The target was a Luteibacter protein described as a queuine/archaeosine tRNA-ribosyltransferase, possibly just one domain of it. Its site combined strands, their adjoining loops and a little helix, mixing hydrophobic and acidic side chains.

Target sequence: MKYCDGQVSQLGDIVSLGGKLGTVVSDIDGGQYGISPEYSAEQWAYLGAGVMIEFESYGLIHYIEPEHDLVLVHRAESK

Starting antibody Fv: VH: QVQLQQSGGGLVQPGGSMKIFCAASGFDFSKYTMDWVRQSPEKGLEWVAEILKARFGYETYYAESVKGRFTITRDDSKSRMSLQMNSLRAEDTGIYYCSGLYRNITYWGQGTTVTVSS VL: DIQLTQTPLSLPVSLGDQASISCRSSQSFPESLGKIIMHWYLQKPGQSPKLLIYKLSNRASGVPDRFSGSGSGTDFTLKISSVEAEDLGVYFCSQPYGIPTFGGGTKLEIK

Modelled complex:
Amino acid sequence: MKYCDGQVSQLGDIVSLGGKLGTVVSDIDGGQYGISPEYSAEQWAYLGAGVMIEFESYGLIHYIEPEHDLVLVHRAESK
Amino acid sequence: QVQLQQSGGGLVQPGGSMKIFCAASGFDFSKYTMDWVRQSPEKGLEWVAEILKARFGYETYYAESVKGRFTITRDDSKSRMSLQMNSLRAEDTGIYYCSGLYRNITYWGQGTTVTVSS
Amino acid sequence: DIQLTQTPLSLPVSLGDQASISCRSSQSFPESLGKIIMHWYLQKPGQSPKLLIYKLSNRASGVPDRFSGSGSGTDFTLKISSVEAEDLGVYFCSQPYGIPTFGGGTKLEIK
Repeated sequence: MKYCDGQVSQLGDIVSLGGKLGTVVSDIDGGQYGISPEYSAEQWAYLGAGVMIEFESYGLIHYIEPEHDLVLVHRAESK
Repeated sequence: QVQLQQSGGGLVQPGGSMKIFCAASGFDFSKYTMDWVRQSPEKGLEWVAEILKARFGYETYYAESVKGRFTITRDDSKSRMSLQMNSLRAEDTGIYYCSGLYRNITYWGQGTTVTVSS
Repeated sequence: DIQLTQTPLSLPVSLGDQASISCRSSQSFPESLGKIIMHWYLQKPGQSPKLLIYKLSNRASGVPDRFSGSGSGTDFTLKISSVEAEDLGVYFCSQPYGIPTFGGGTKLEIK
């Protein structure tokens, strides 16, 4: 998925929607999935494209295309 | 059992200051984002302030009506959150609830009454 | 800010009646949130609010199945299929998008 600023979403990205933070927990486009069973390829790869984002306030949401106010806050730190 | 136990509160004159507290038990407090919500007959339930969990850098947010006068803080080692309220106004009178967000479910403390009256 | 308007303000019922409470938002929500944004709380006399329904239609732990939530766009509804005495109190809708806001409340009371 591309954010509205053109940057490509990655596993572990911290994002904001309506001032609430979320984390990209499954990157279906890139074939990269979080460690927990609930983020796994077995759960979500069938969707074929996009990302799963887990928001503290909104729960787990699938995005193929971003909402225009879905913003990348920062990438996951290495290590 | 998740529990949020509040303390502090009481009567204060306009322009005064007060600090209220919320102590958590039964869960890993550092993984929770915490809020203050107040309730009054005139305005109903009103969000006041939020402090994000450790993973999100403890960032703080305030309702416009309290910005600059109230300060939310937390101490994860004591599983405690507090709200420092300065320059209090009659409109700040109400029952103050702490609230914690856990896996899309919110838990509320029992409430602390703050009365700002001359 | 997104305002939530609840109707009615007071809902007198007899035990066993069906009850329906409306919550309307002043704006629609982002497309991804519209079917999951609304939460409902029950505040019994002398108590703090307690979560009743989260993410539009999910019952919180211990909430009986006579409670159901639904809605879309700007219109959201809480239904109680058969009111019991322990259901009396004030119901609030709530939304966390942007600045969190609450409905003004609906008092469910005996006729």

All structures and binding effects described here were computed, and none was measured. Each candidate was made from, and compared with, the template, meaning the best design so far. Numbering runs sequentially along each chain. Antibody residues are labelled VH or VL, and unlabelled residues belong to the target.

## Candidate 1

VH Arg55→Lys replaced a hydrogen-bond partner of Thr23, while VL Ile36→Leu and VL Ile37→Phe changed side chains resting on Ile61 and Tyr58, respectively. The combination was expected to hurt badly. No reliable complex emerged, so the three effects could not be separated.

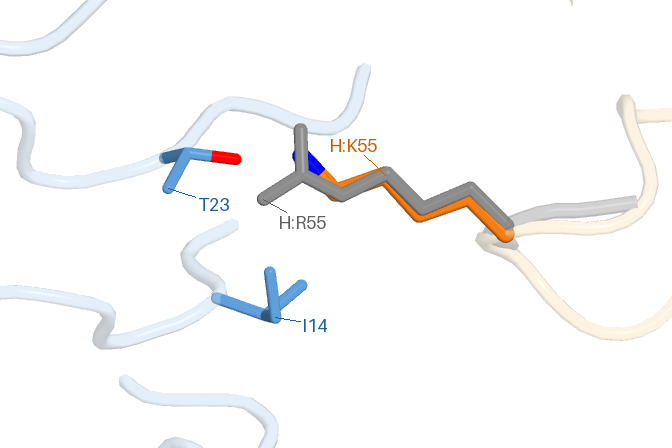
VH Arg55→Lys on the template's pose near Ile14 and Thr23, with the old side chain gray, the new one orange and target residues blue. Here and below, any dashes link polar atoms that lie close in one sampled model; the text goes by what most predictions agree on, which may be fewer bonds.

## Candidate 2

This candidate combined VL Pro30→Ser, VL Lys35→Ser, VL Met38→Leu and VL Leu56→Ala. Only the proline had touched the target steadily, at Glu67. The prediction was a large loss, with no settled binding mode. Residues without contacts can still support loop shape, which may have suffered here.

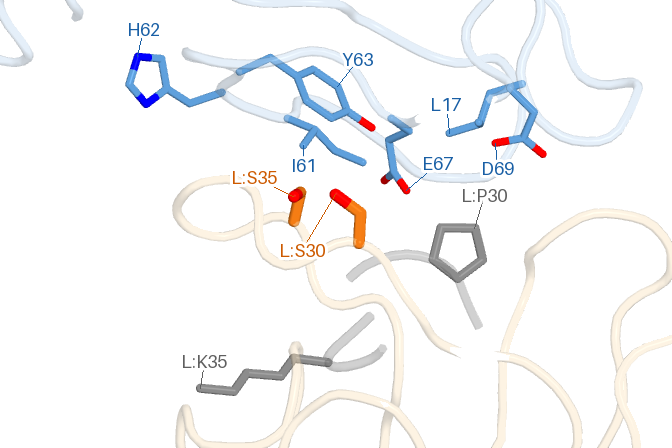
VL Pro30→Ser and VL Lys35→Ser near Leu17, Ile61, His62, Tyr63, Glu67 and Asp69.

## Candidate 3

VH Lys53→Thr and VH Arg103→Lys altered salt-bridge partners of Glu56 and Glu38, respectively. VL Glu31→Arg reversed the charge of a residue whose backbone bonded to Glu67, and VL Leu33→Val shortened a side chain touching Leu17 and Tyr58.

Together they were expected to help, and all four entered the template. VH Thr53 only grazed Glu56, but VH Lys103 kept its salt bridge, VL Arg31 its backbone bond and VL Val33 its Tyr58 contact. Since contacts were lost overall, the gain may have come from placing a positive charge, instead of a negative one, near Glu67.

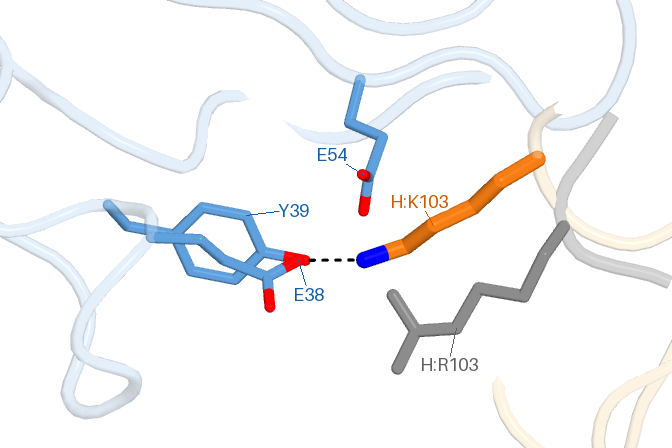
VH Arg103→Lys beside Glu38, Tyr39 and Glu54.

## Candidate 4

VH Lys31→Asp changed a CDR-H1 residue with no lasting contact. VL Ser32→Gly removed a side chain that packed against and hydrogen-bonded to Tyr63 and Glu67. This pair was expected to hurt. VL Gly32 kept only a backbone bond to Glu67, and VL Val33 left Tyr58. Those losses, or extra negative charge facing an acidic target, could have been responsible.

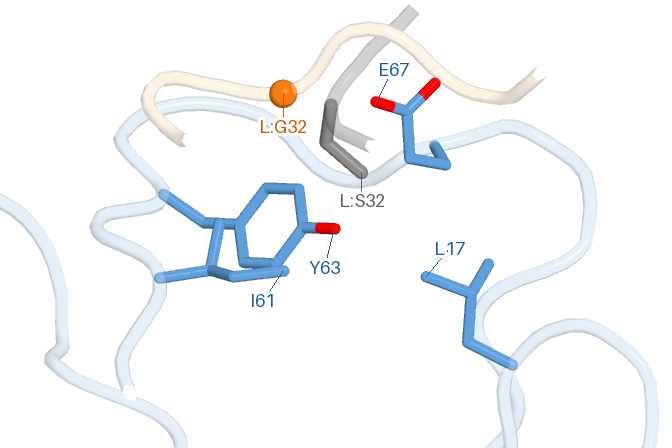
VL Ser32→Gly among Leu17, Ile61, Tyr63 and Glu67.

## Candidate 5

VH Phe56→Leu shrank a side chain lying against Ile14, Leu21, Gly22 and Glu56, while VL Ser32→Gly again removed the hydroxyl beside Tyr63 and Glu67. Predicted binding fell sharply. The antibody could not be placed with confidence, leaving no contacts to explain why.

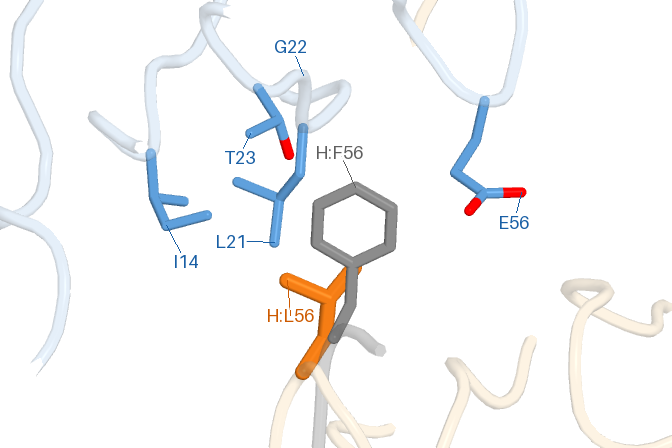
VH Phe56→Leu on the template's pose near Ile14, Leu21, Gly22, Thr23 and Glu56.

## Candidate 6

VH Phe56→Leu, on that same patch, was now joined by VH Leu101→Trp, where leucine had brushed Glu56 and Ser57, and VL Ile37→Leu, against Tyr58. The set was expected to help and became the template.

Both new leucines kept their predecessors' partners, so an aromatic ring appeared unnecessary at VH 56. VH Trp101 hardly reached Glu56. The gain may have been indirect: VH Thr53 now packed against and bonded to Glu56, and VH Arg55 bonded to Tyr39.

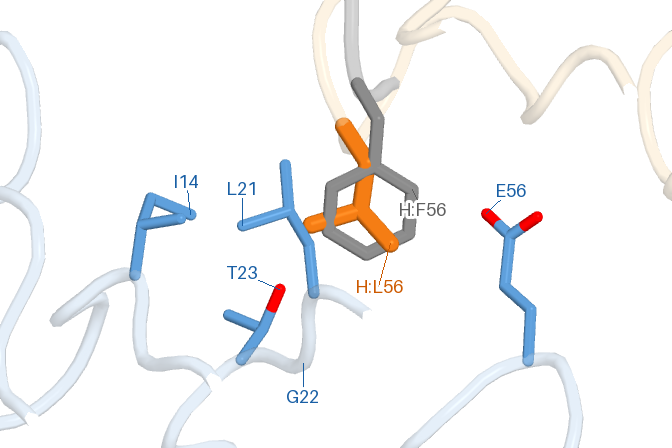
VH Phe56→Leu with Ile14, Leu21, Gly22, Thr23 and Glu56.

## Candidate 7

VH Thr33→Ala removed a hydrogen bond to Glu56. VH Glu59→Tyr changed a neighbor of Leu21, VH Lys103→Tyr replaced the salt-bridge partner of Glu38 and Glu54, and VL Ser32→Tyr enlarged a residue touching Tyr63, Glu67 and Asp69.

Little change was expected, and the template stayed. VH Tyr103 packed against both glutamates and bonded to Glu54, while VL Tyr32 spread over His62, Tyr63 and Glu67. Added packing may have offset the lost polar interactions.

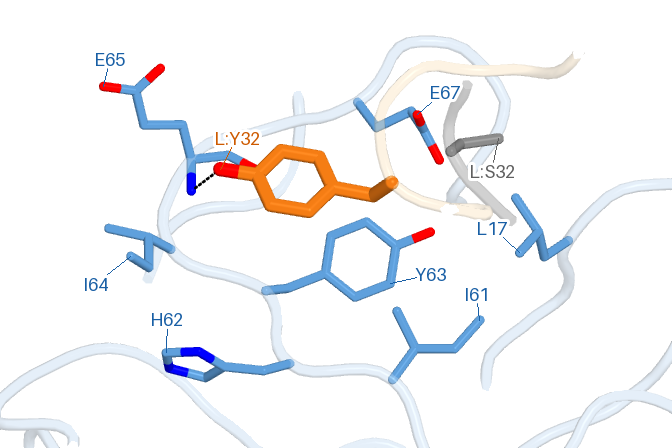
VL Ser32→Tyr near Leu17, Ile61, His62, Tyr63, Ile64, Glu65 and Glu67.

## Candidate 8

VH Thr53→Arg lengthened a hydrogen-bond partner of Glu56, and VL Leu37→Trp enlarged a residue against Tyr58. VL Gly98→Tyr added a ring where the backbone bonded to Lys20 and Tyr58. These mutations were expected to hurt severely, and gave no dependable pose. Crowding was plausible, since all three added bulk at close contacts.

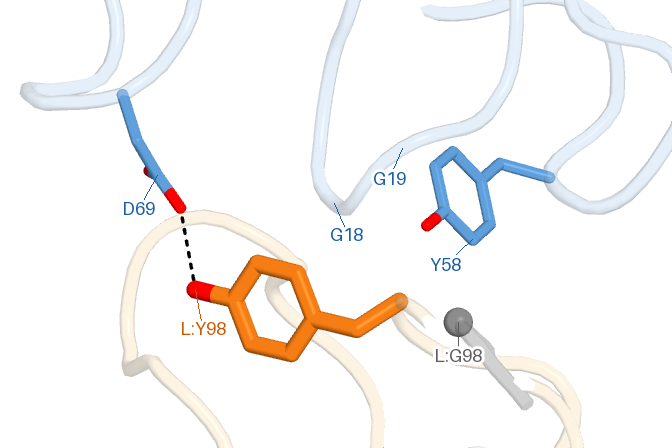
VL Gly98→Tyr near Gly18, Gly19, Tyr58 and Asp69.

## Candidate 9

VH Thr53→Asn changed the same Glu56 partner, VL Pro30→Gln replaced a proline skimming Asp69, and VL Leu37→Phe put a ring beside Tyr58. A steep drop in binding was predicted, without a credible complex. Every aromatic tried at VL 37 had now accompanied a large loss, suggesting limited room, although none was tested alone.

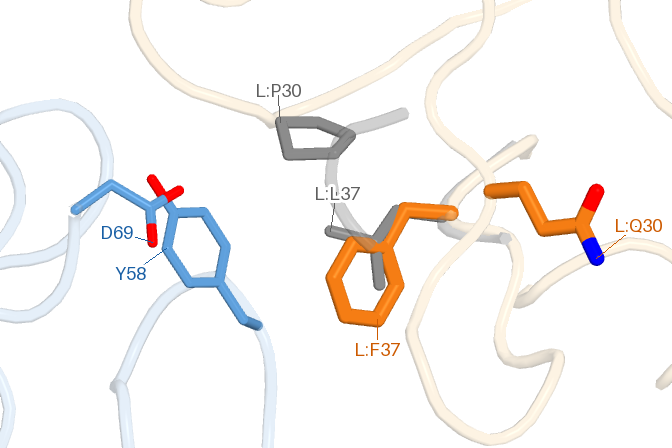
VL Leu37→Phe and VL Pro30→Gln on the template's pose near Tyr58 and Asp69.

## Candidate 10

VL Ser32→Gly removed a side chain touching Glu67 and Asp69, and VL Lys35→Ala trimmed one with no steady partner. The pair was expected to help, and both were carried forward.

VL Gly32 bonded to Glu67 through its backbone, and VL Ala35 lightly touched Ile61. Nearby, VL Arg31 gained packing on Ile61, and VL Val33 formed a backbone-to-backbone hydrogen bond with His62. Smaller residues probably let CDR-L1 settle against this strand. The same glycine had appeared in candidates 4 and 5, so its value seemed to depend on the surrounding sequence.

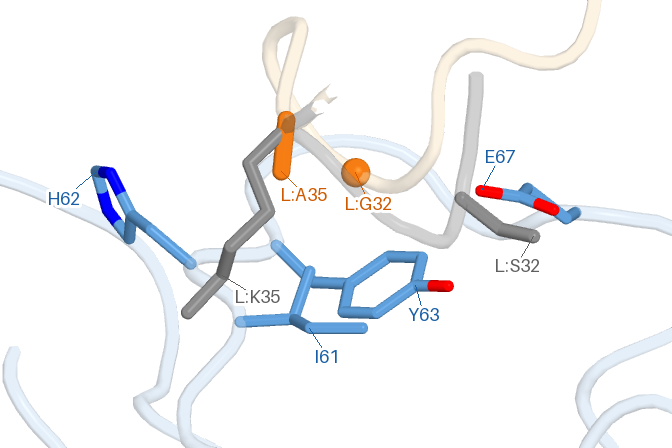
VL Ser32→Gly and VL Lys35→Ala, with both antibodies overlaid near Ile61, His62, Tyr63 and Glu67.

## Candidate 11

VL Pro96→Thr and VL Pro100→Asn replaced CDR-L3 prolines, the first resting on Tyr58 and the second just reaching Lys20. The change was expected to hurt. VL Thr96 merely brushed Ser57 and Tyr58, and VL Arg31 lost its Ile61 packing and Glu67 salt bridge. The rigid prolines may have held the loop in shape.

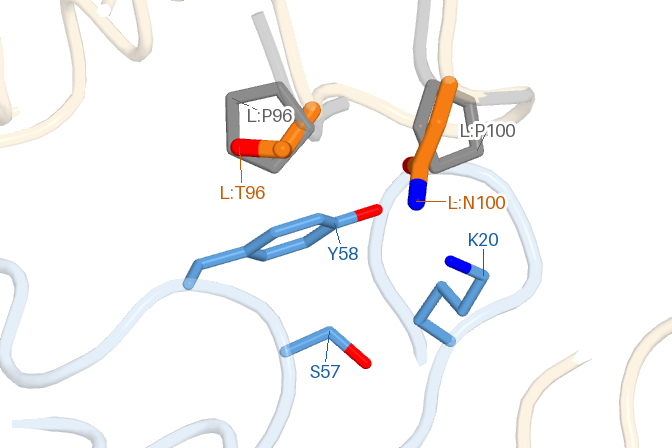
VL Pro96→Thr and VL Pro100→Asn near Lys20, Ser57 and Tyr58.

## Candidate 12

VH Glu50→Tyr replaced an acid that paired with Lys20 and bonded to Ser57. VH Leu56→Ala cut back a side chain touching Leu21 and Glu56. Heavy damage to binding was expected, and the pose became uncertain. Losing a charge pair and hydrophobic cover together was a likely cause.

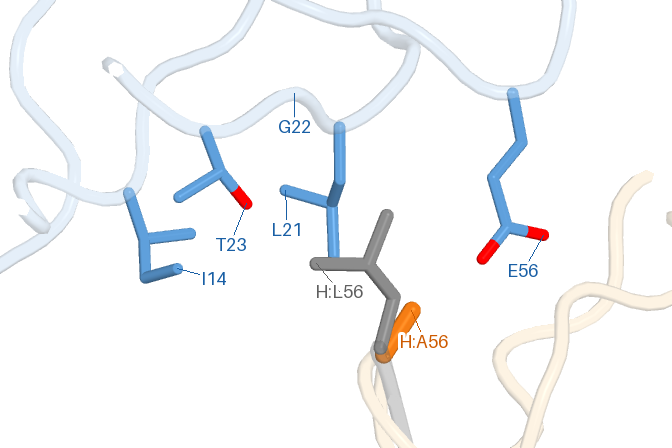
VH Leu56→Ala on the template's pose near Ile14, Leu21, Gly22, Thr23 and Glu56.

## Candidate 13

VH Thr33→Ile, VH Leu52→Trp and VH Leu56→Phe enlarged three neighbors of Glu56, while VH Arg55→Phe replaced the partner of Tyr39 and Glu54. This was expected to hurt greatly, and no convincing complex formed. Surrounding acidic residues with hydrophobic bulk while removing their polar partners probably contributed.

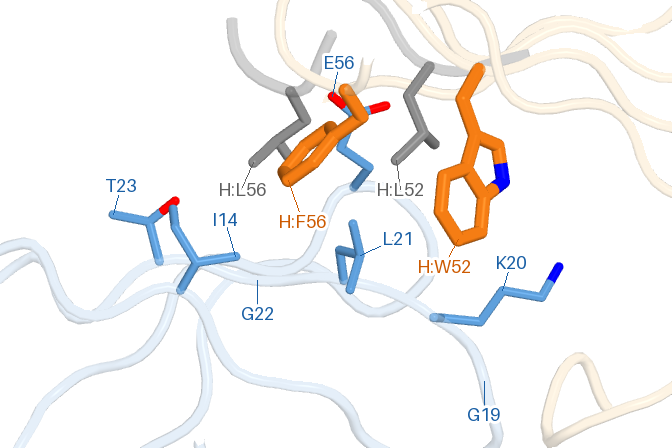
VH Leu56→Phe and VH Leu52→Trp near Ile14, Gly19, Lys20, Leu21, Gly22, Thr23 and Glu56.

## Candidate 14

VH Thr53→Arg again lengthened the residue bonded to Glu56, and VL Gly32→Ser restored a side chain where the backbone met Glu67. Modelled binding was much weaker, with no trustworthy pose. Arginine's charge should suit a glutamate, but its length may not have fitted, and the serine may have disturbed the resettled CDR-L1.

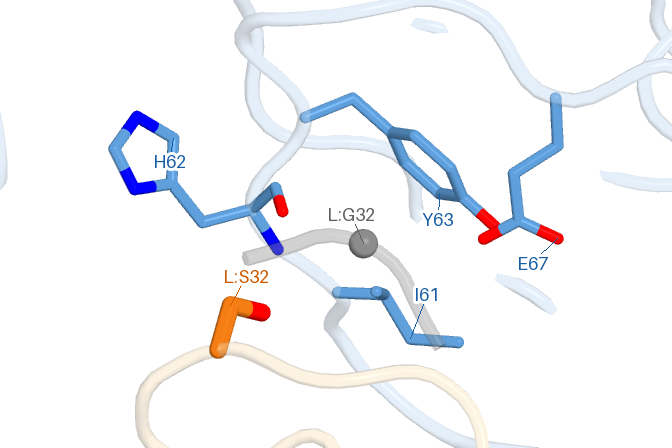
VL Gly32→Ser on the template's pose near Ile61, His62, Tyr63 and Glu67.

## Candidate 15

VH Lys103→Tyr replaced the partner of Glu38, Tyr39 and Glu54. VL Val33→Trp enlarged a residue lying along His62, Tyr63 and Ile64. The two were expected to hurt considerably.

VH Tyr103 hydrogen-bonded to all the lysine's partners, without salt bridges. VL Trp33 touched Ile61 and Tyr63 but lost the His62 backbone bond, and VL Arg31 lost its Glu67 salt bridge. Because VH Tyr103 had been tolerated in candidate 7, the tryptophan was the likelier cause.

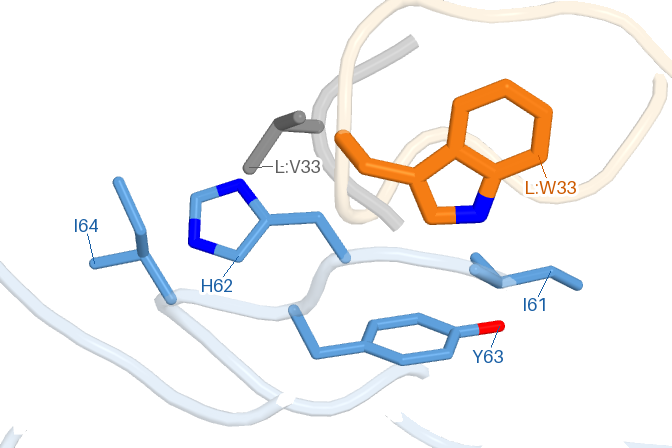
VL Val33→Trp against Ile61, His62, Tyr63 and Ile64.

## Candidate 16

VH Lys103→His changed that same glutamate partner. VL Arg31→Glu, VL Gly32→Ser and VL Val33→Leu restored the starting residues in a stretch touching Ile61 through Ile64, Glu67 and Asp69. A major loss was expected.

VH His103 formed no salt bridges, and VL Glu31 scarcely touched Glu67. VL Ser32 bonded to Tyr63 and Glu67, but VL Leu33 lacked the His62 bond and lay against Leu17 and Ile61. Poorer charge matching and lost backbone pairing probably outweighed the serine's contacts.

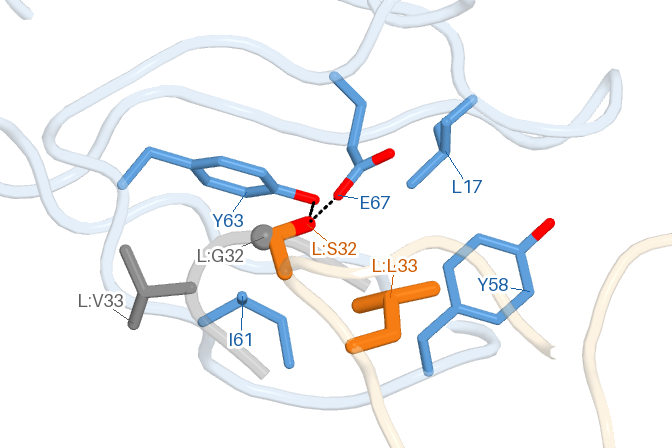
VL Val33→Leu and VL Gly32→Ser, with both antibodies overlaid near Leu17, Tyr58, Ile61, Tyr63 and Glu67.

## Candidate 17

VH Leu52→Ile reshaped a contact with Glu56, VL Ala35→Leu extended a residue grazing Ile61, and VL Gly98→Ile added bulk where the backbone met Lys20 and Tyr58. The mutations were expected to hurt substantially.

VH Ile52 still touched Glu56, VL Leu35 packed on Ile61 and VL Ile98 reached Gly18. However, VH Arg55 swung from Tyr39 and Glu54 to Thr23 and Glu56. These contacts did not clearly explain so large a loss, though loop strain was possible.

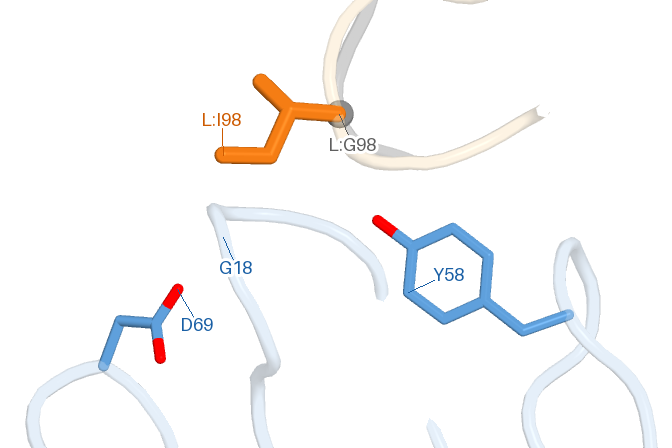
VL Gly98→Ile near Gly18, Tyr58 and Asp69.

## The resulting design

Candidate 10 was the best overall, with a confidently modelled interface and far better predicted binding than the start. It carried VH Lys53→Thr, Phe56→Leu, Leu101→Trp and Arg103→Lys, together with VL Glu31→Arg, Ser32→Gly, Leu33→Val, Lys35→Ala and Ile37→Leu.

Final sequence: VH: QVQLQQSGGGLVQPGGSMKIFCAASGFDFSKYTMDWVRQSPEKGLEWVAEILTARLGYETYYAESVKGRFTITRDDSKSRMSLQMNSLRAEDTGIYYCSGWYKNITYWGQGTTVTVSS VL: DIQLTQTPLSLPVSLGDQASISCRSSQSFPRGVGAILMHWYLQKPGQSPKLLIYKLSNRASGVPDRFSGSGSGTDFTLKISSVEAEDLGVYFCSQPYGIPTFGGGTKLEIK

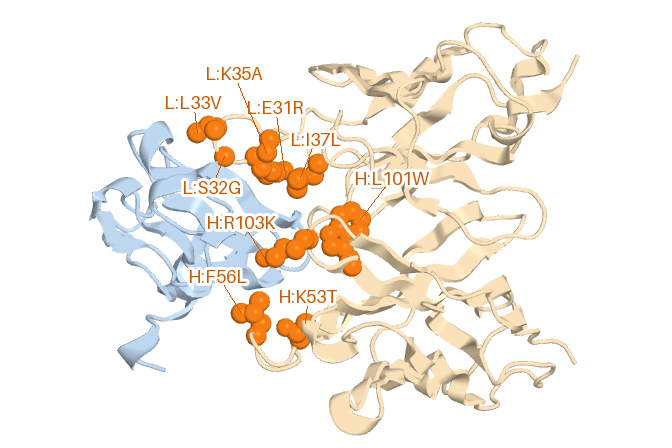
The final complex, with the target pale blue, the antibody pale orange and the side chains that differ from the start as orange spheres.

## What the target wanted

The predictions favored matched charges: VH Lys103 and VH Arg55 at the Glu38–Glu54 patch, VL Arg31 beside Glu67 and Asp69, and VH Glu50 opposite Lys20. Glu56 suited small hydrogen-bonding side chains, the threonines at VH 33 and VH 53.

For packing, they favored medium aliphatic residues, with VH Leu56 on Leu21 and VL Leu37 on Tyr58, supported by VL Pro96 and VL Tyr97. Compact residues at VL 32, 33 and 35 appeared to let the CDR-L1 backbone pair with His62, while glycine suited VL 98.

They disfavored aromatics at VL 33 and VL 37, arginine at VH 53, bulk at VL 98, an acid at VL 31, and loss of the CDR-L3 prolines. Since mutations always came in groups, each of these preferences remained an inference.